The target is a bacterial histidine phosphatase family protein.

Target sequence: MTIIYFVRHGESEWNASGNRYCGRTDIKLSNIGKQQAQMAATLLQDVQFTGAYSSPLCRARETGEYILLNHEEFVPIQNDERLIEANFGEWEGKRLEVFIAEDPKYWDQWLKDPGSTKAGKTGENAFEIFQRVNEFVNDVVNQHPEGTILVTAHSWVIRFFVAGTLEIPFRNYRMIAQDNVGVTIFKRTKDDEGRFLAINLNTHIKKS

Starting minibinder sequence: MSDEEAAARLAEILKRDPEEGLDAIARLGRRGIRLIGRIIRRHGPEVIAPVRDRLIELKKELHRR

Here is the predicted structure of the unmutated complex.
Amino acid sequence: MTIIYFVRHGESEWNASGNRYCGRTDIKLSNIGKQQAQMAATLLQDVQFTGAYSSPLCRARETGEYILLNHEEFVPIQNDERLIEANFGEWEGKRLEVFIAEDPKYWDQWLKDPGSTKAGKTGENAFEIFQRVNEFVNDVVNQHPEGTILVTAHSWVIRFFVAGTLEIPFRNYRMIAQDNVGVTIFKRTKDDEGRFLAINLNTHIKKS
Amino acid sequence: MSDEEAAARLAEILKRDPEEGLDAIARLGRRGIRLIGRIIRRHGPEVIAPVRDRLIELKKELHRR
Repeated sequence: MTIIYFVRHGESEWNASGNRYCGRTDIKLSNIGKQQAQMAATLLQDVQFTGAYSSPLCRARETGEYILLNHEEFVPIQNDERLIEANFGEWEGKRLEVFIAEDPKYWDQWLKDPGSTKAGKTGENAFEIFQRVNEFVNDVVNQHPEGTILVTAHSWVIRFFVAGTLEIPFRNYRMIAQDNVGVTIFKRTKDDEGRFLAINLNTHIKKS
Repeated sequence: MSDEEAAARLAEILKRDPEEGLDAIARLGRRGIRLIGRIIRRHGPEVIAPVRDRLIELKKELHRR
């Protein structure tokens, strides 16, 4: 049995400054994002991870490094390109309201069918994102049949993996919450389709 | 000295002088590395914040050897 802990990276500087779509721009964690990464580390401190993977983007890798520093045994984090955030195309670096105003008809097309519509005209569609993440998960399950695996990644990566795995229409991805450092737990063997034990667990994210 | 007691002493050093704390952890070798997680869990993450990146690299270096 393989258990995978997906963790969305902590808040980035672009999340903090008006929620600009970071995409593949290598934006760093904000000071709040670092505090969030430590909150995730505390939540997960008793989990005995046997392997770890990260998006190659620094905000995801740094979140994973915070979590694993609590671990007494060494667990190396391996970068995997299939975990990188969506290619947002022309939406990258923009606020939602800005790129909607630039082409409202294209945004309507995306809302109706993200599975076939490329984000920002030149980016990835939801099916392409699901496909690469699902392929990564298949490989992890085969390589770690008894493993407890940490995966630090991004909002769309996790949301489209959840949607595709549960056969939720990709147009409904916005219904799946995924907070910074929210934890999604997926359990699977090579012989089954798996089950989610938690989606966006966030009780460690306290304001006071 | 127990690991609990060693972690408490290292935490005290780190609070006073983060560079001295880093050096003390390095001198303990693999035991010092194992204690990092205990220091964080028992004494809080702020204790290691000034030297966090260097502790991550130290942990990696000692594992490779």

All structures and binding effects here are model predictions, and experiments might show something different.

## Round 1: position 63

The binder replacement p.His63Ile changes a helix 5 histidine that rests against target Phe74. It is computed to be neutral, so the starting design remains the current lead. Isoleucine keeps the Phe74 contact and reaches target Pro76. Binder Arg30 and Ile33 also meet Phe74, and binder Arg52 gains a hydrogen bond to target Gln38. The contacts do not explain why these additions bring no benefit.

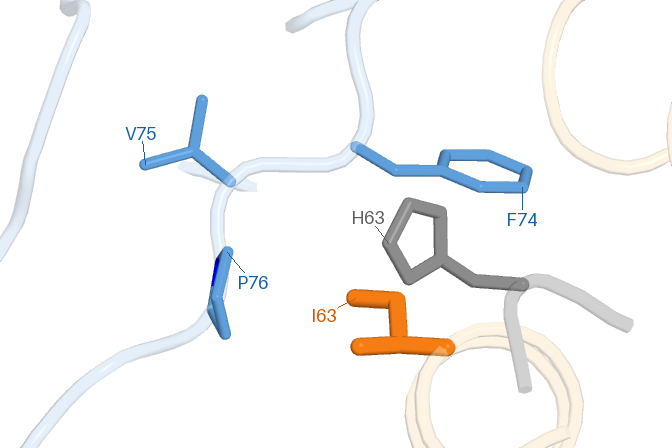
Binder p.His63Ile beside target Phe74, Val75 and Pro76, with the old side chain gray, the new one orange and target residues blue. Throughout, dashed lines are the polar contacts of just the one model drawn; only those that persist from model to model count as bonds in the text.

## Round 2: positions 40 and 63

This round combines p.Ile40Val and p.His63Tyr. Binder Ile40, in helix 3, touches target Leu69 and Asn70, while His63 lies against target Phe74. The pair is computed to be favorable, and both replacements enter the current lead.

Val40 touches only Asn70, and Tyr63 stays on Phe74. Elsewhere, binder Arg52 gains packing and a hydrogen bond with target Gln38, binder Asp53 hydrogen-bonds to target Tyr66, and binder Arg41 leaves target Gln45. Better aromatic packing or a small settling of the helices could be responsible, but neither replacement can be credited alone.

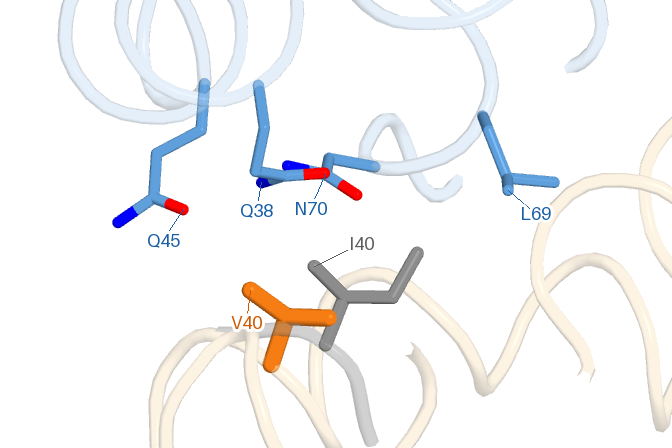
Binder p.Ile40Val with target Gln38, Gln45, Leu69 and Asn70.

## Round 3: positions 55 and 60

Both p.Leu55Phe and p.Lys60Arg fall in binder helix 5. Leu55 contacts target Leu69, while Lys60 lies along target Glu65 and forms a salt bridge with it, close to the positive target Arg61. The computed effect is neutral, and neither is kept. Phe55 still meets Leu69, and Arg60 retains the salt bridge, so the essential chemistry appears preserved.

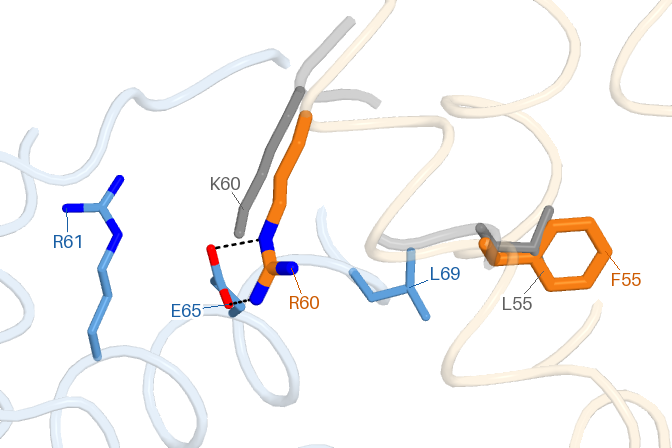
Binder p.Leu55Phe and p.Lys60Arg with target Arg61, Glu65 and Leu69.

## Round 4: position 56

In binder helix 5, p.Ile56Arg replaces a side chain nestled against target Glu65, Tyr66 and Leu69. It is computed to be strongly unfavorable and is dropped. No reliable binding arrangement emerges. Although Glu65 offers an opposite charge, this spot probably depends on compact nonpolar packing that a long, charged arginine cannot supply.

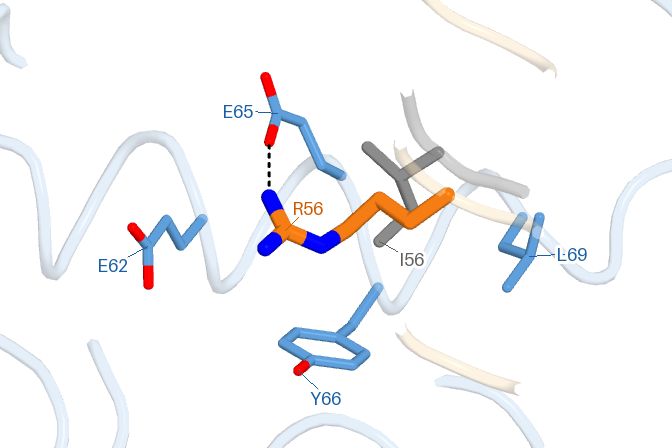
Binder p.Ile56Arg with target Glu62, Glu65, Tyr66 and Leu69.

## Round 5: position 55

With p.Leu55Pro, the binder exchanges a leucine that touches target Leu69 for proline. The change is computed to be highly unfavorable, leaving the current lead in place. The binder can no longer be positioned with confidence. Proline lacks the backbone amide hydrogen used in helical hydrogen bonding, so it likely distorts helix 5.

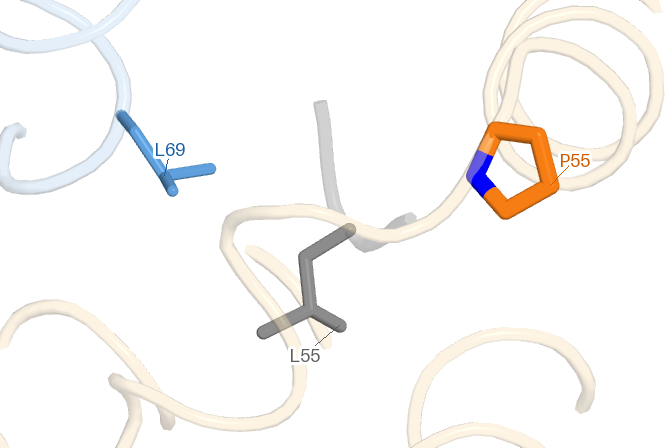
Binder p.Leu55Pro laid onto the earlier design's pose, beside target Leu69.

## Round 6: position 55

The replacement p.Leu55Asp alters the same binder contact with target Leu69. It is computed to be strongly unfavorable and is discarded. The modelled complex is too uncertain to supply contacts. A plausible cause is the cost of removing water from a carboxylate beside a nonpolar leucine, compounded by aspartate's weak tendency to form helices.

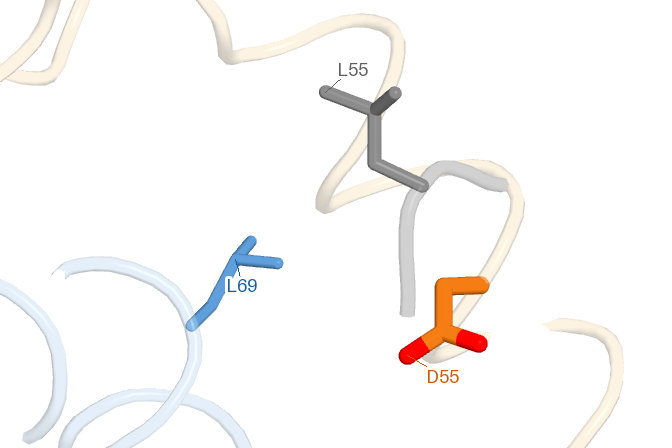
Binder p.Leu55Asp overlaid on the earlier design's pose, with target Leu69.

## Round 7: position 40

Binder Val40 sits against target Asn70, and p.Val40Ser makes it smaller and polar. The result is computed to be essentially unchanged, so valine stays. Serine only grazes Asn70, while binder Arg41 regains its contact with target Gln45. Either packing at position 40 contributes little, or the recovered contact offsets its loss.

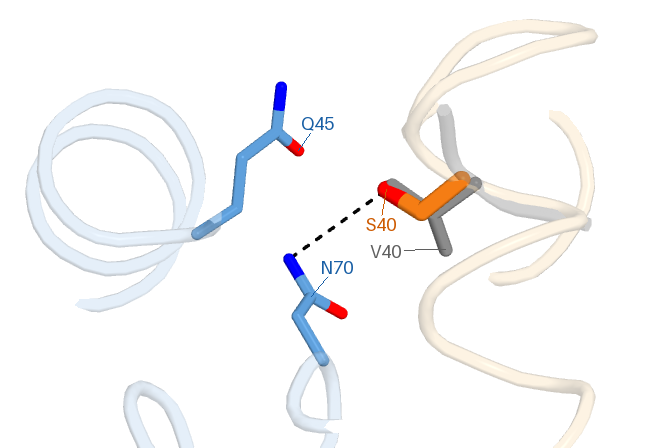
Binder p.Val40Ser with target Gln45 and Asn70.

## Round 8: positions 40 and 59

Here p.Val40Ile accompanies p.Lys59His. Binder Val40 touches target Asn70, while Lys59, in helix 5, hydrogen-bonds to the backbone of target Leu68 and leans on target Phe74. Together they are computed to be strongly unfavorable, and neither is retained.

The prediction yields no dependable interface. Suspicion falls on His59, since the starting design accommodates Ile40 and histidine may be too short to reach the Leu68 backbone. Its effect is not isolated, however.

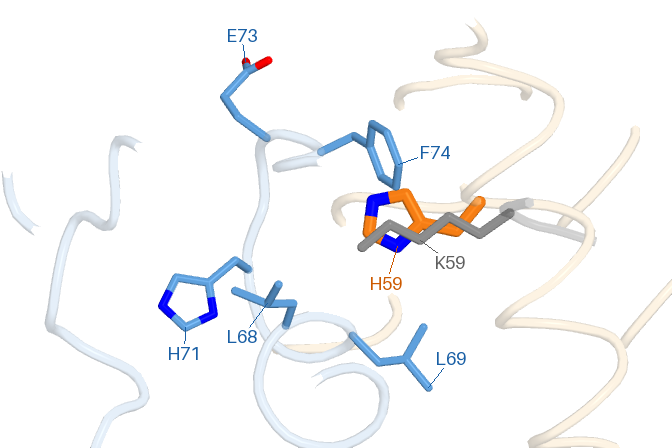
Binder p.Lys59His with target Leu68, Leu69, His71, Glu73 and Phe74.

## Round 9: position 60

The replacement p.Lys60Glu reverses the charge of a binder residue that pairs with and lies along target Glu65, near target Arg61. The reversal is computed to be unfavorable, and lysine stays. Glu60 forms a salt bridge with Arg61, but loses the packing on Glu65 and now faces it with a like charge. This suggests that Glu65 is the more important neighbor to complement.

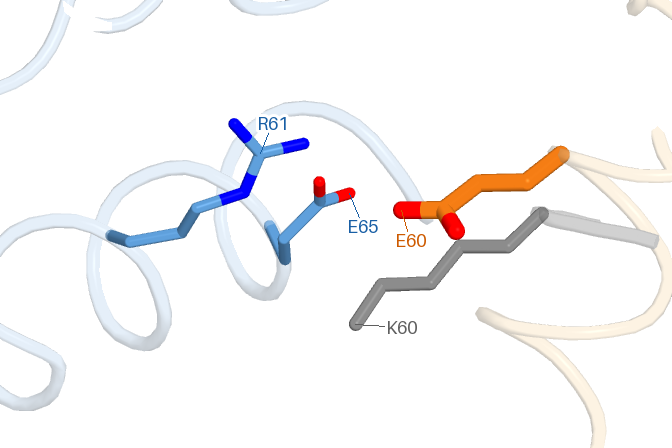
Binder p.Lys60Glu with target Arg61 and Glu65.

## Round 10: positions 41 and 59

This round joins p.Arg41Trp and p.Lys59Arg. Binder Arg41, in helix 3, forms a salt bridge with target Asp46, and Lys59 engages the target's Leu68 backbone and Phe74. The combination is computed to be highly unfavorable and is set aside.

Where the binder sits becomes uncertain. Tryptophan cannot preserve the salt bridge, and arginine's broad tip may fit poorly where lysine does. Either or both could account for the loss.

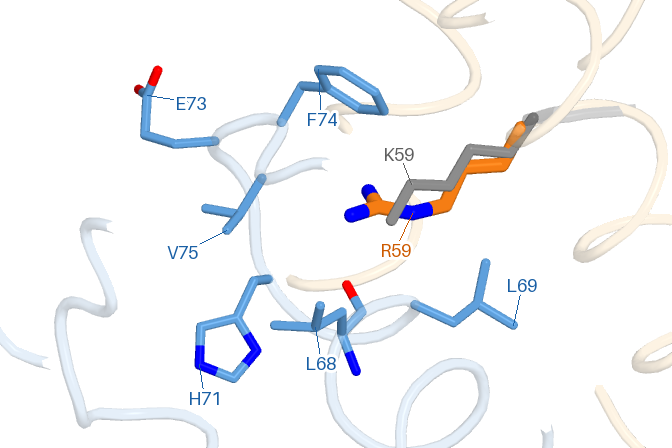
Binder p.Lys59Arg laid onto the earlier design's pose, with target residues including Leu68, His71 and Phe74.

## Round 11: positions 34 and 52

The replacements are p.Arg34Glu in binder helix 3 and p.Arg52Leu in helix 5. Arg34 rests on target Glu72, while Arg52 hydrogen-bonds to target Gln38 and lies against both it and target Tyr66. Computed to be strongly unfavorable, the pair is not carried forward.

No trustworthy contacts are available. Glu34 may repel Glu72, and a leucine side chain cannot hydrogen-bond to Gln38, but these possible causes cannot be separated.

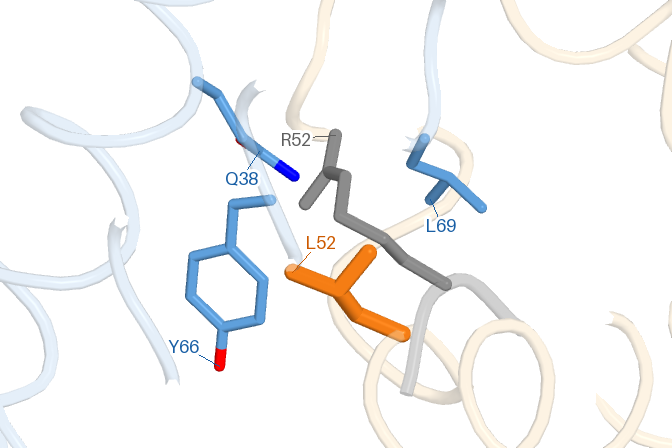
Binder p.Arg52Leu with target Gln38, Tyr66 and Leu69.

## Round 12: position 38

In binder helix 3, p.Arg38His replaces an arginine that forms a salt bridge with target Glu72. The exchange is computed to be neutral, and the current lead stands. Histidine touches Glu72 and hydrogen-bonds to it, which apparently serves about as well as the charge pair.

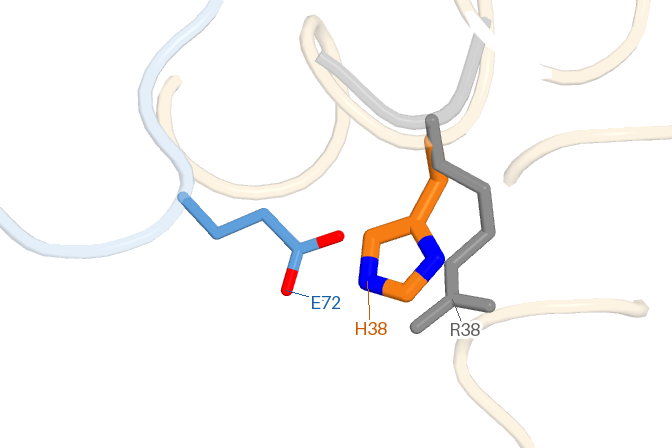
Binder p.Arg38His with target Glu72.

## Round 13: position 52

The replacement p.Arg52Tyr puts an aromatic ring where the binder's arginine contacts target Tyr66 and Gln38, hydrogen-bonding to the latter. It is computed to be favorable and joins the current lead.

Tyr52 gives up that hydrogen bond but still touches both residues, extends to target Leu69, and hydrogen-bonds to the target's Tyr66 backbone and Asn70. Target Gln45 also gains a hydrogen bond with the backbone of binder Gly37 and a contact with binder Arg41. Tyrosine probably suits this mixed surface because its ring covers nonpolar atoms while its hydroxyl finds polar partners.

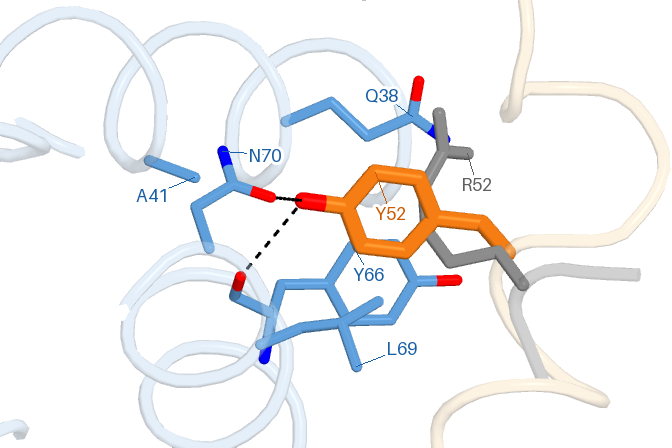
Binder p.Arg52Tyr with target Gln38, Ala41, Tyr66, Leu69 and Asn70.

## Round 14: position 55

Binder Leu55, which lies against target Leu69, becomes tyrosine in p.Leu55Tyr. This is computed to be strongly unfavorable, so leucine remains. The binder has no well-defined placement. Because phenylalanine is tolerated here in round 3, alongside p.Lys60Arg, the hydroxyl is a likelier problem than the ring. It may be crowded or buried without a partner.

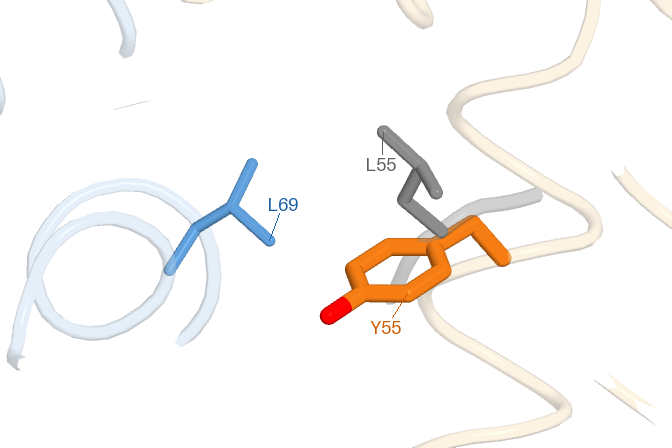
Binder p.Leu55Tyr with target Leu69.

## Round 15: position 37

The replacement p.Gly37Ala adds a methyl group in binder helix 3, where the glycine backbone hydrogen-bonds to target Gln45. It is computed to be strongly favorable, and the variant becomes the current lead.

Ala37 fits against target Asn70 and His71, while the backbone hydrogen bond and binder Arg41's contact with Gln45 both disappear. The methyl probably fills a small gap. Alanine also favors helices more than glycine does, which may steady this part of the binder.

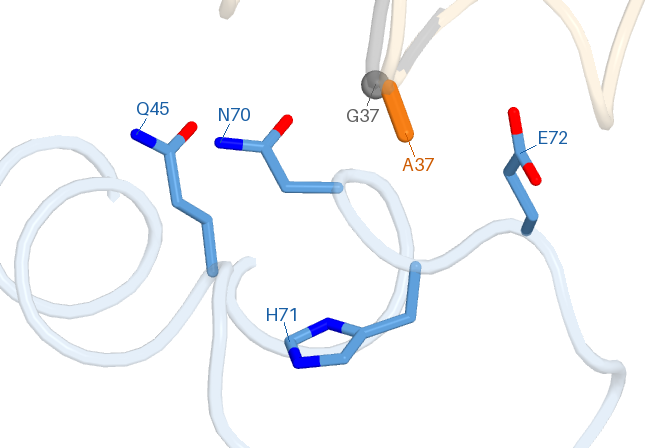
Binder p.Gly37Ala with target Gln45, Asn70, His71 and Glu72.

## Round 16: position 42

Binder Arg42, in helix 3, has no persistent contact with the target, and p.Arg42Glu reverses its charge. The replacement is computed to be neutral and is not adopted. Glu42 likewise finds no lasting partner. The salt bridge from binder Arg38 to target Glu72 is lost, suggesting that it contributes little.

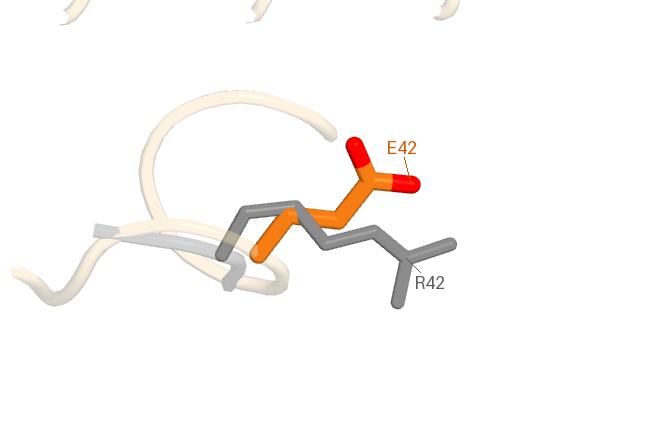
Binder p.Arg42Glu, with no target residue near enough to draw.

## Round 17: position 4

In binder helix 1, p.Glu4Pro changes a residue that does not steadily engage the target. Its computed effect is neutral, leaving the current lead as it is. Pro4 also stays off the interface, and binder Arg38 again loses its salt bridge to target Glu72 without evident cost. Proline is probably tolerated because it lies near the start of a helix, away from the binding face.

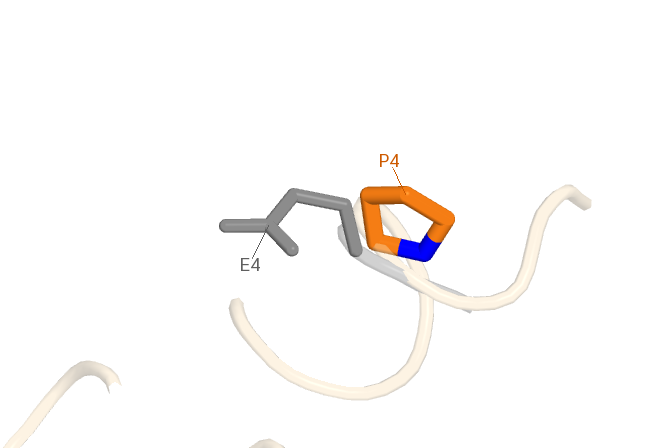
Binder p.Glu4Pro, with no target residue close enough to be shown.

## Round 18: positions 53 and 56

This round pairs p.Asp53Asn with p.Ile56Trp in binder helix 5. Asp53 forms a salt bridge with target Lys34 and a hydrogen bond with target Tyr66, while Ile56 presses against target Glu65, Tyr66 and Leu69. The pair is computed to be highly unfavorable, and both are dropped.

No convincing complex is predicted. Asparagine removes the charge that pairs with Lys34, and tryptophan may overfill isoleucine's space. Crowding would agree with round 4, though neither replacement is tested alone.

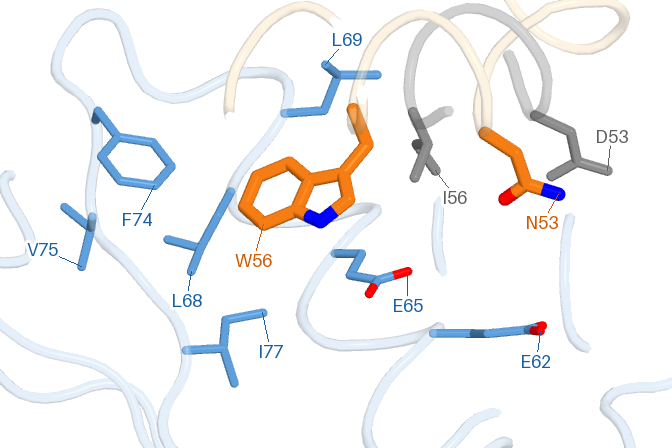
Binder p.Asp53Asn and p.Ile56Trp with target residues including Glu62, Glu65, Leu69 and Phe74.

## The resulting design

The best design overall comes from round 15 and carries p.Gly37Ala, p.Ile40Val, p.Arg52Tyr and p.His63Tyr. Relative to the start, it is computed to be strongly favorable, and its interface is predicted with confidence.

Final sequence: MSDEEAAARLAEILKRDPEEGLDAIARLGRRGIRLIARIVRRHGPEVIAPVYDRLIELKKELYRR

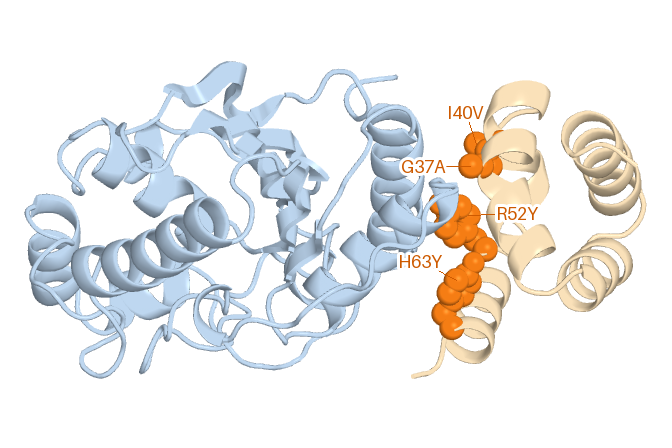
The whole final complex, with the target pale blue, the binder pale orange and side chains that differ from the start as orange spheres.

## What the predictions favor

The predictions favor a binder whose helices 3 and 5 surround target Leu69 with close nonpolar packing, supplied by Ile36, Tyr52, Leu55 and Ile56. The clearest individual gains come from alanine at binder position 37, against target Asn70 and His71, and tyrosine at 52. In the final model, Tyr52 keeps its hydrogen bond to the target Tyr66 backbone, though not the one to Asn70. Binder Val40 on target Asn70 and binder Tyr63 on target Phe74 are supported as an improvement only together.

Around this center, the favored design pairs binder Arg41 with target Asp46, binder Asp53 with target Lys34, and binder Lys60 with target Glu65. Binder Lys59 reaches the target's Leu68 backbone and Phe74. Retaining Arg41, Asp53 and Lys59 is prudent, although the evidence comes from combined replacements. Binder positions 4, 38, 40 and 42 appear more forgiving.

The predictions argue against a negative charge at binder position 60, against proline, aspartate or tyrosine at 55, and against arginine or, less certainly, tryptophan at 56. They favor keeping 60 positive, 55 fully nonpolar and compatible with a helix, and 56 compact and hydrophobic.